# Design Review: A Nanobody Against a Cyanophyceae Toxin-Antitoxin Repressor

The target is the cytotoxic translational repressor of a toxin-antitoxin stability system from Cyanophyceae.

Target sequence: MKYRIAKAFIKQSAKIKDPKTLAKIGTTIEQISDAVTLQDIPSLEPLQGFPNYYRIRFDYPYRRGIYCDGGDIEILKVGSREGFYKEFP

Starting nanobody, numbered sequentially along the chain: EVQLVESGGGLVQAGGSLRLSCVASGILSKNSIIAWYRQPPGNERDWVATIGRYSKDYADSVKGRFTVSRDNAKNTLYLQMNSLEPEDTATYYCWDLFSAIWGQGTLVTVSS

Predicted starting complex, target first:
Amino acid sequence: MKYRIAKAFIKQSAKIKDPKTLAKIGTTIEQISDAVTLQDIPSLEPLQGFPNYYRIRFDYPYRRGIYCDGGDIEILKVGSREGFYKEFP
Amino acid sequence: EVQLVESGGGLVQAGGSLRLSCVASGILSKNSIIAWYRQPPGNERDWVATIGRYSKDYADSVKGRFTVSRDNAKNTLYLQMNSLEPEDTATYYCWDLFSAIWGQGTLVTVSS
């Protein structure tokens, strides 16, 4: 699937110091790229109460937020569980 | 392992242009996300621009003046900087998200 990268995602990723976490961020981007539909994306879960918003759990405690309304994916944010849900969606 | 080397920095007068290069050693994924950052003297690194497979994005302070591009055949990323201002004076770094690697930086000095 085609995807766009939000500014917030880049800034948040650059603050992550663990190379293993950043490598897994890269892996999830490859999985999004290779997917034909949202259902092909591993560990993708809809946000209850927020249509078209999803999360990916990829490396405890980290989360990635995405948006898709049937078109291209927008990769919005990344963060630890506690900080992530304060700002996502 | 990916390594990144920036080049093309130097001294330029206000209103001038420079083209920075970021050469990657090793293979970059077509999905790689490369960002340009800059660190003004005595300040923290600030985000400048990002290039991904399908999109480019810019900090508001450089929009319309800076252009990021990628030459996959040369494994090289470019930052074209036009209409330079003294406030653009900084060490410029490229960063690869996938490998978590930063380059060594290249100094840009813009004189008034």

Every structure and every effect described here is computed; no binding measurement stands behind any of it.

## Phe98Tyr + Ala100Tyr

Relative to the best design so far, here the starting nanobody, Phe98Tyr + Ala100Tyr greatly weakens the predicted association with the target. Both residues sit in CDR3. Phe98 packs against the target's Gly26, Ile29 and Glu30, and Ala100 against its Leu22, all on helices. With both tyrosines in place, the model no longer settles on a trustworthy placement for either residue. Tyrosine is far bulkier than alanine, so crowding at 100 may contribute, but this round cannot separate the two mutations. The start stays the reference.

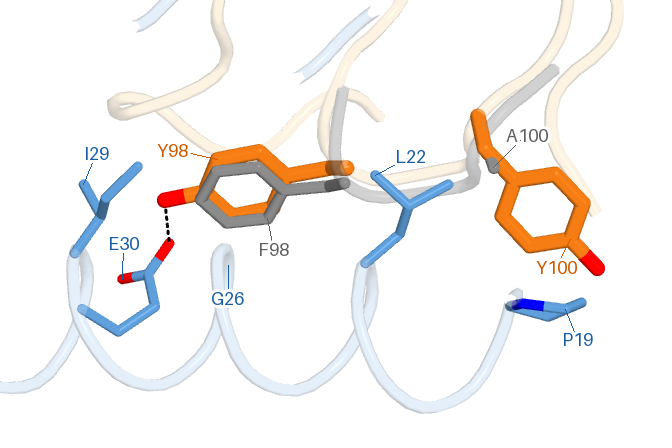
Close-up of Phe98Tyr + Ala100Tyr, with old side chains gray, new ones orange, and target residues Pro19, Leu22, Gly26, Ile29 and Glu30 blue. The close-ups each come from a single predicted structure, whose polar contacts are dashed; the text follows the consensus of the predictions, so the two can differ.

## Leu97Pro

It is Leu97Pro in CDR3 whose consequences are modelled next: predicted binding worsens by a wide margin. Leu97 rests on the target's Phe9, Ser13 and Ile25, a largely nonpolar helical surface. Proline leaves no reliable position from which to read new contacts. It is smaller than leucine and stiffens the backbone, and either property could plausibly cost the loop its fit. The mutation is dropped.

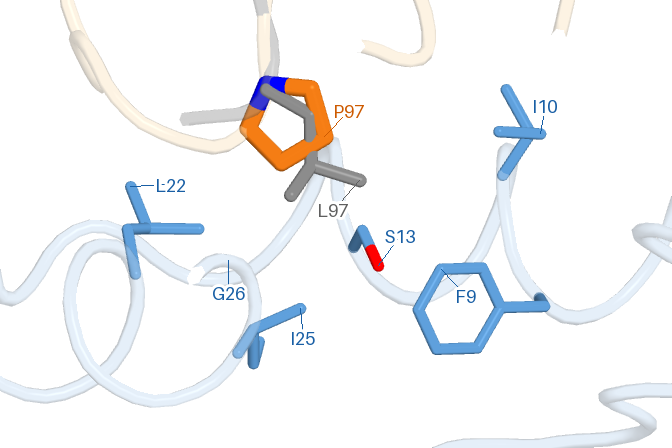
Close-up of Leu97Pro with target residues Phe9, Ile10, Ser13, Leu22, Ile25 and Gly26.

## Ser55Asn

The Ser55Asn variant's predicted affinity probably rises above that of the best design so far. In CDR2, Ser55 only grazes the target's Arg4 and Ile5. Asn55 packs against Arg4, and its side chain hydrogen-bonds to the backbone of Ile5. Elsewhere, the binder's Asn31 now packs on Tyr3, Asp57 forms a salt bridge with Lys7, and Trp95 reaches Leu22. The longer, polar asparagine side chain likely helps by reaching a loop that serine barely meets. Ser55Asn is carried forward.

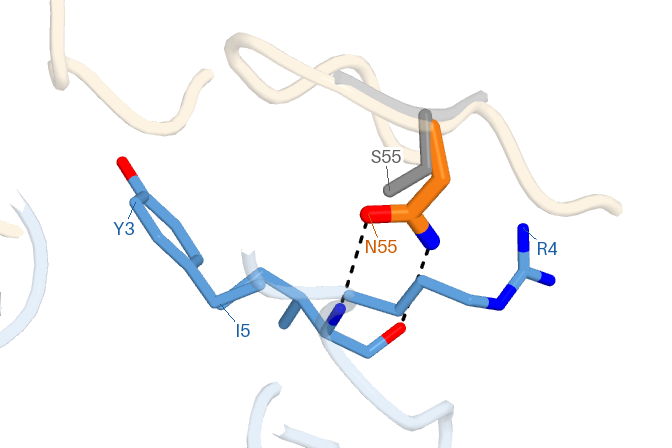
Close-up of Ser55Asn with target residues Tyr3, Arg4 and Ile5.

## Asp57Phe

Asp57Phe, flag for predicted affinity: down, and steeply. Asp57, in CDR2, packs on the target's Lys7 and pairs with its charge. Phe57 instead packs on Ile5, Ala6, Lys7 and Ile10, and the binder's Asn31 gains Ile29. Against that, Trp47 loses Lys11, Tyr37 loses Ala14, and Tyr58 loses its backbone hydrogen bond to Lys7. The extra nonpolar contact apparently does not repay the lost negative charge beside a lysine. Asp57 stays.

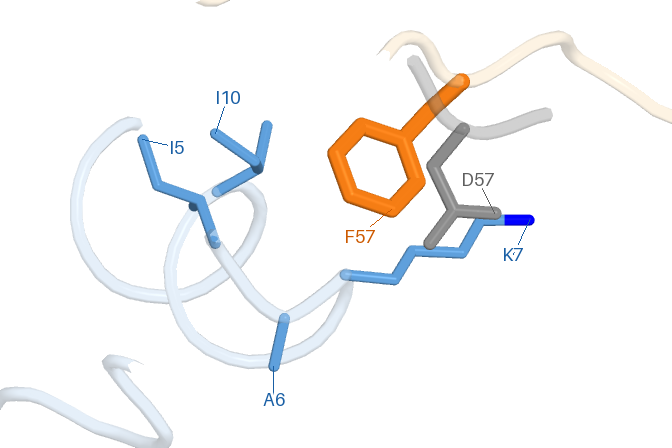
Close-up of Asp57Phe with target residues Ile5, Ala6, Lys7 and Ile10.

## Arg53Ser + Tyr58Phe

Relative to the best design so far, Arg53Ser + Tyr58Phe weakens the predicted association with the target. Both positions are in CDR2. Arg53 hydrogen-bonds to the target's Ser33, whereas Ser53 merely brushes Tyr3. Residue 58 keeps its hydrogen bond to Lys7, which comes from the binder's backbone and so survives the swap. Leu97 gains Phe9, while Trp95 loses Leu22 and Ala100 loses Pro19. Serine is probably too short to replace arginine's reach, though the pair is tested only together. Neither mutation is kept.

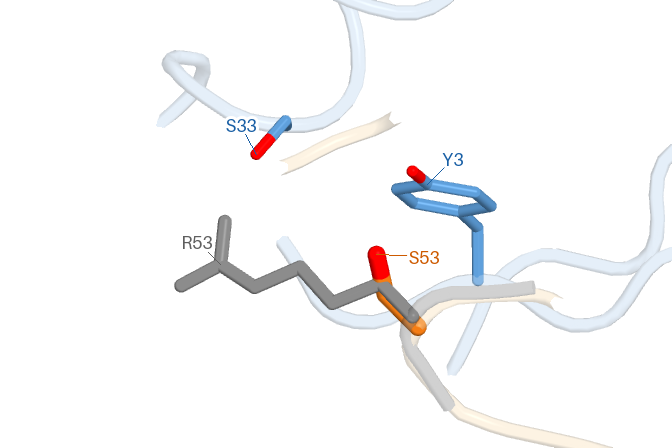
Close-up of Arg53Ser with target residues Tyr3 and Ser33.

## Asp57Tyr

It is Asp57Tyr whose consequences are modelled here: predicted binding worsens. The new side chain packs on the target's Ile5, Ala6, Lys7 and Ile10, and hydrogen-bonds to the backbone of Ile5 and Lys7. Asn31 also gains Ile29, and Phe98 gains Ile25. The salt bridge to Lys7 disappears, as do Tyr37's contact with Ala14, Trp47's with Lys11 and Tyr58's backbone hydrogen bond. As with phenylalanine, a larger contact surface seems a poor trade for aspartate's charge. Asp57 stays again.

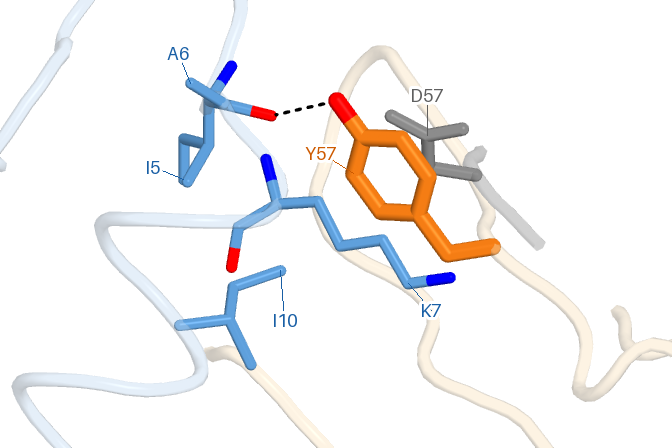
Close-up of Asp57Tyr with target residues Ile5, Ala6, Lys7 and Ile10.

## Thr50Arg

The Thr50Arg variant's predicted affinity probably sinks far below that of the best design so far. Thr50, in CDR2, packs on the target's Ile10. Arg50 keeps that contact, adds Ile5 and hydrogen-bonds to Ile5's backbone, yet Trp47 lets go of Lys11 and Trp95 of Leu22. A likely cost is bringing a positive charge to a region that already holds Lys7 and Lys11. Threonine is retained.

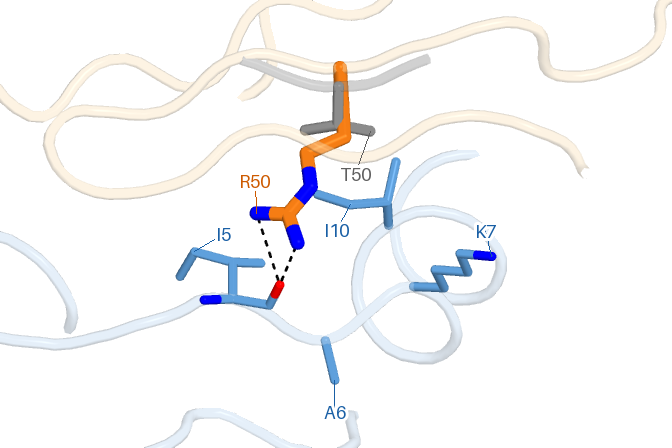
Close-up of Thr50Arg with target residues Ile5, Ala6, Lys7 and Ile10.

## Tyr58Lys

Tyr58Lys, flag for predicted affinity: flat. This CDR2 residue touches the target through a backbone hydrogen bond to Lys7, and that bond is still there with lysine. Since the side chain makes no listed contact before or after, its identity probably matters little here. With no predicted gain, the mutation is not carried forward.

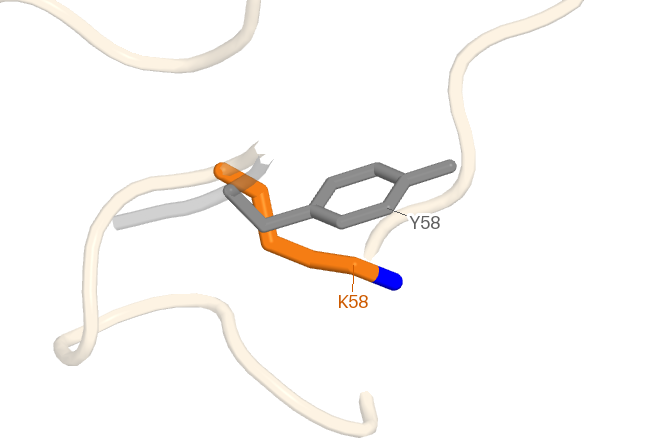
Close-up of Tyr58Lys; no target residue is close enough to be drawn.

## Gly52Ala + Ala100Gly

Relative to the best design so far, Gly52Ala + Ala100Gly strengthens the predicted association with the target. In CDR2, Gly52 has no steady contact, while Ala52 packs on the target's Ile5. In CDR3, Ala100 packs on Pro19 and Leu22, while Gly100 hardly reaches Leu22. Leu97 gains Phe9, but Asn31 loses Tyr3, Tyr37 loses Ala14 and Trp95 loses Leu22. Alanine's small nonpolar side chain suits Ile5 and may help, though nothing here divides the credit. Both mutations are carried forward.

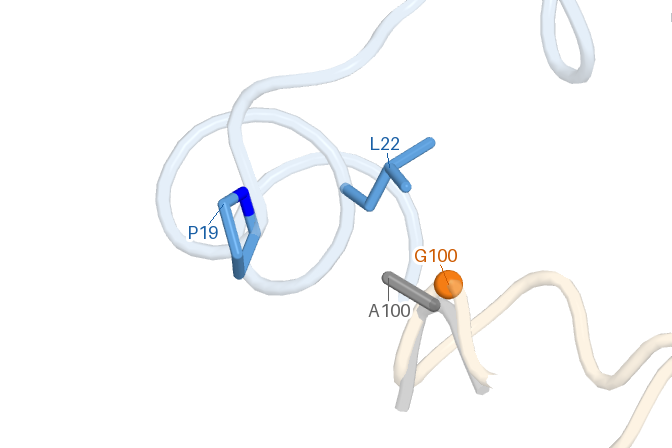
Close-up of Ala100Gly with target residues Pro19 and Leu22.

## Tyr54Lys

It is Tyr54Lys whose consequences are modelled now: predicted binding worsens severely. Tyr54, in CDR2, packs on Lys2 and Tyr3 in the target's first loop. Lys54 loses Lys2 and scarcely meets Tyr3, although Leu97 picks up Ile25. The swap removes an aromatic ring and puts a positive charge near the target's own Lys2, which plausibly accounts for the drop. Tyr54 stays.

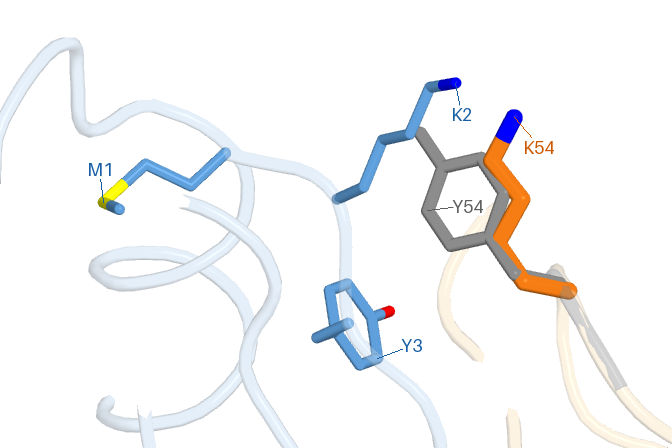
Close-up of Tyr54Lys with target residues Met1, Lys2 and Tyr3.

## Thr50Met + Tyr58Glu

The Thr50Met + Tyr58Glu variant's predicted affinity probably stays level with that of the best design so far. Met50 keeps Thr50's contact with the target's Ile10 and adds Ile5. Glu58 loses the backbone hydrogen bond to Lys7 and stays only loosely near it. Asn31 regains Tyr3, and Tyr37 regains Ala14. The individual effects may be small or may cancel; the pair cannot say which. Neither is carried forward.

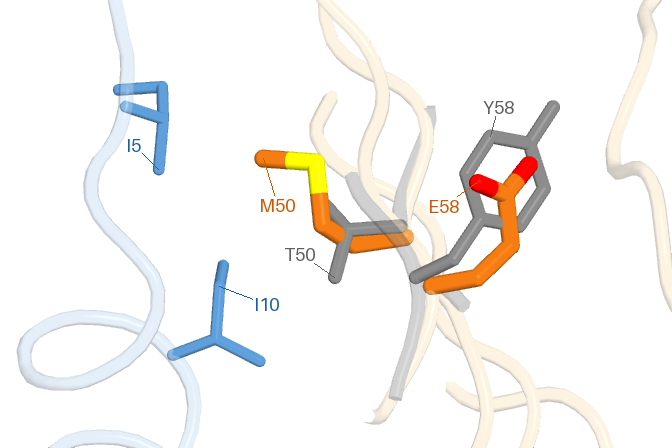
Close-up of Thr50Met + Tyr58Glu with target residues Ile5 and Ile10.

## Ser29Tyr + Tyr54Gln

Ser29Tyr + Tyr54Gln, flag for predicted affinity: down, by a large step. In CDR1, Ser29 hydrogen-bonds to the target's Glu30; Tyr29 finds no lasting partner. In CDR2, Gln54 still packs on Lys2 and hydrogen-bonds to Tyr3's backbone, but no longer packs on Tyr3 itself. Leu97 gains Ile25. Losing both the serine contact and the aromatic ring probably hurts, in unknown proportions. Both mutations are dropped.

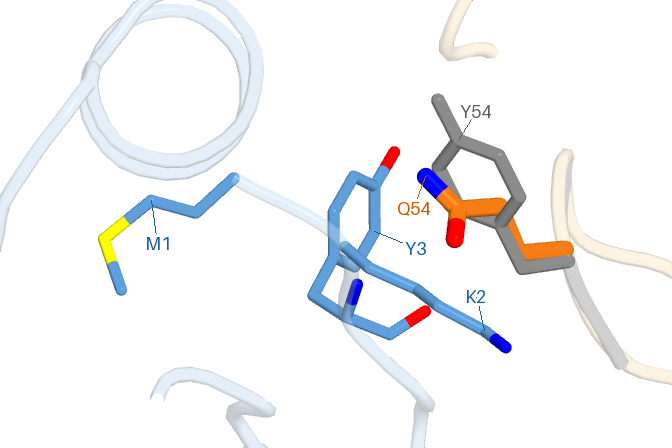
Close-up of Tyr54Gln with target residues Met1, Lys2 and Tyr3.

## Phe98Tyr

Relative to the best design so far, Phe98Tyr alone does not alter the predicted association with the target. Tyr98 still packs on Gly26, Ile29 and Glu30, and adds hydrogen bonds to Glu30 and to Gly26's backbone. The retained aromatic ring probably explains why little changes. The result also casts suspicion on Ala100Tyr in the earlier pair, though the surrounding design has since changed. Phe98 remains.

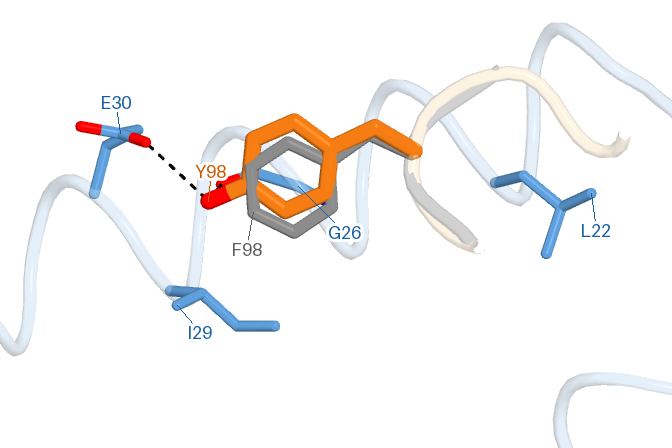
Close-up of Phe98Tyr with target residues Leu22, Gly26, Ile29 and Glu30.

## Leu97Arg + Phe98Tyr

It is Leu97Arg + Phe98Tyr whose consequences are modelled here: predicted binding worsens. Arg97 keeps Leu97's contacts with the target's Phe9 and Ser13, adds Ile25 and hydrogen-bonds to Leu22's backbone. Tyr98 keeps Gly26, with a hydrogen bond to its backbone, but loses Ile29 and Glu30. Because Phe98Tyr alone is predicted to be neutral, Leu97Arg is the likelier source of the loss, perhaps by placing a charge among nonpolar neighbors. Neither is kept.

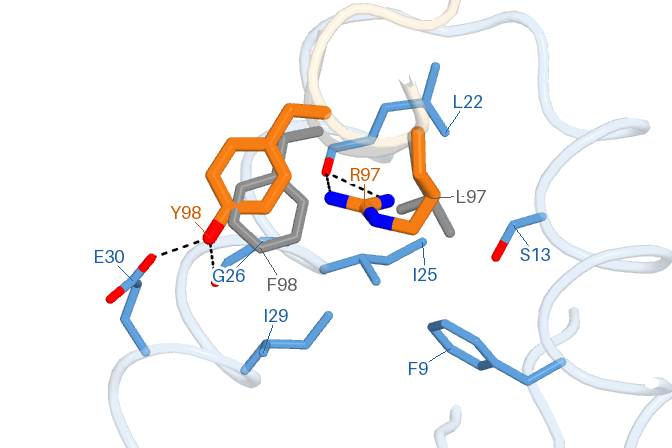
Close-up of Leu97Arg + Phe98Tyr with target residues Phe9, Ser13, Leu22, Ile25, Gly26, Ile29 and Glu30.

## Ser29Leu

The Ser29Leu variant's predicted affinity probably sinks far below that of the best design so far. Leu29 cannot make a side-chain hydrogen bond, and Ser29's link to the target's Glu30 is gone. Its CDR1 neighbor Asn31 also loses its hydrogen bonds to Tyr3 and Glu30 and its packing on Glu30, while Ile33 gains Ile29. A nonpolar side chain seems ill suited to a spot facing an acidic residue. Ser29 stays.

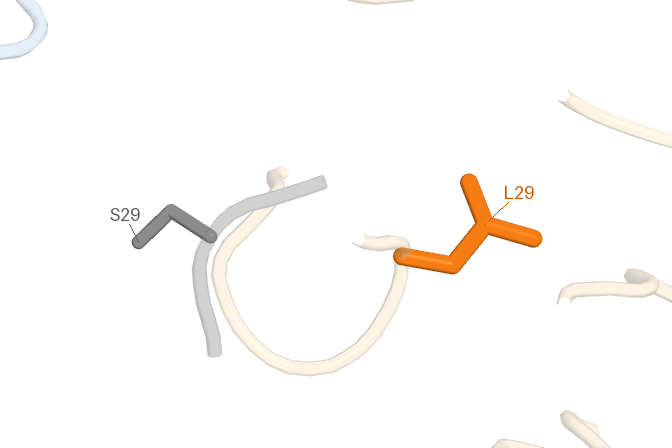
Close-up of Ser29Leu, with the old binder laid onto the new pose; no target residue is close enough to be drawn.

## Tyr54Val

Tyr54Val, flag for predicted affinity: down. Val54 packs on the target's Arg4 instead of Lys2 and Tyr3, and Leu97 gains Ile25. Valine is nonpolar but smaller than tyrosine and has no ring, so it probably cannot fill the same role. Tyr54 stays.

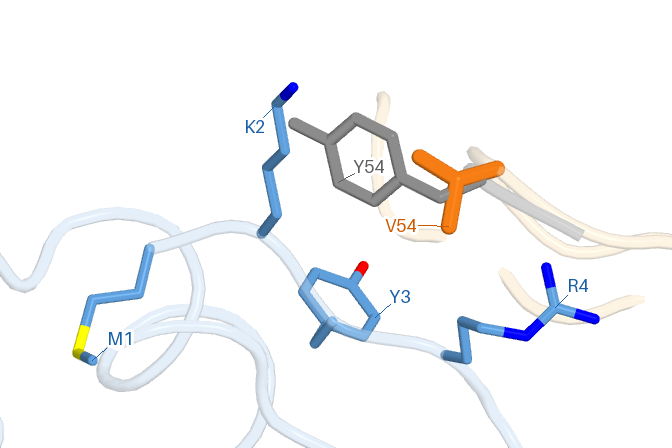
Close-up of Tyr54Val with target residues Met1, Lys2, Tyr3 and Arg4.

## Tyr58Leu

Relative to the best design so far, Tyr58Leu does not alter the predicted association with the target. The backbone hydrogen bond to the target's Lys7 is lost, leaving only a loose approach. That bond therefore appears to contribute little by itself. The mutation is not carried forward.

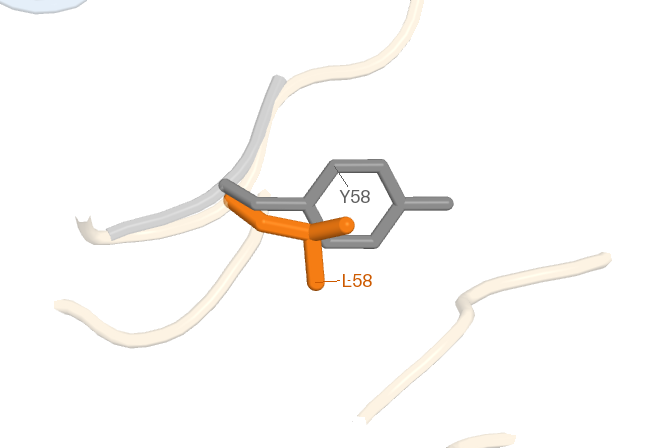
Close-up of Tyr58Leu; no target residue is close enough to be drawn.

## Ala52Val

It is Ala52Val whose consequences are modelled last: predicted binding worsens. Val52 still packs on the target's Ile5. Asn31 gains Tyr3, and Leu97 trades Phe9 for Ile25. These contacts do not clearly explain the loss; valine's extra bulk may be unwelcome. Ala52 stays.

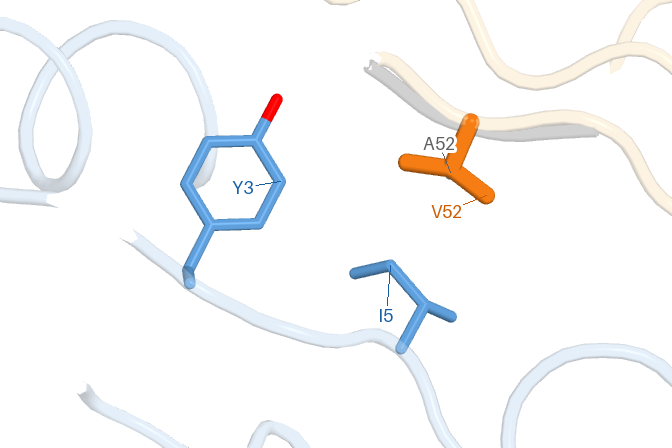
Close-up of Ala52Val with target residues Tyr3 and Ile5.

## The Resulting Design

The overall best combines Gly52Ala, Ser55Asn and Ala100Gly, and is predicted to bind far better than the start.

Final design: EVQLVESGGGLVQAGGSLRLSCVASGILSKNSIIAWYRQPPGNERDWVATIARYNKDYADSVKGRFTVSRDNAKNTLYLQMNSLEPEDTATYYCWDLFSGIWGQGTLVTVSS

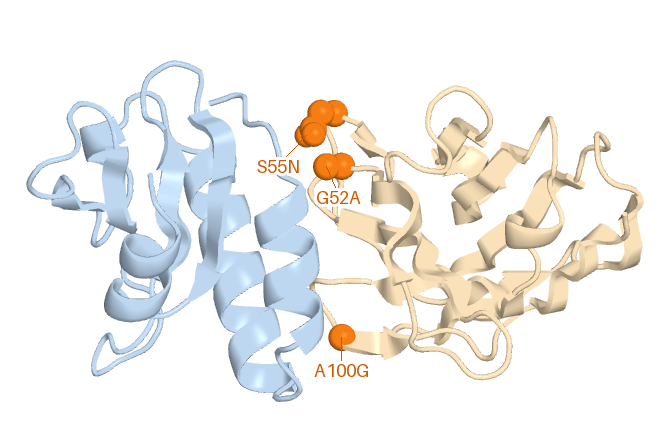
The whole final complex, target pale blue and binder pale orange, with side chains that differ from the start as orange spheres.

## What This Target Wants From a Binder

The predictions favor a nonpolar CDR3 tip against the target's helices: leucine at 97 facing Phe9 and Ser13, and an aromatic residue at 98 against Gly26, Ile29 and Glu30. Proline at 97 is best avoided, and arginine there looks unpromising. Position 100 seems to prefer something small, though it is only ever changed alongside another residue.

In CDR2, tyrosine at 54 is favored over lysine or valine, and probably over glutamine, for its packing on Lys2 and Tyr3. Asparagine at 55 suits Arg4 and the backbone of Ile5. Aspartate at 57 answers Lys7 better than either aromatic tried. Alanine at 52 is preferred to valine, but its advantage over glycine is not isolated. Arginine at 50 is disfavored; threonine serves well, and methionine is tolerated at least alongside Tyr58Glu. Arginine at 53 is probably worth keeping for Ser33. Position 58 looks permissive, and so is a natural place to tune other properties.

In CDR1, serine at 29 should stay, near Glu30. The broader caution is that added contacts alone do not predict a gain: near this target's lysines, charge matters, and several larger side chains touch more yet are expected to bind less well.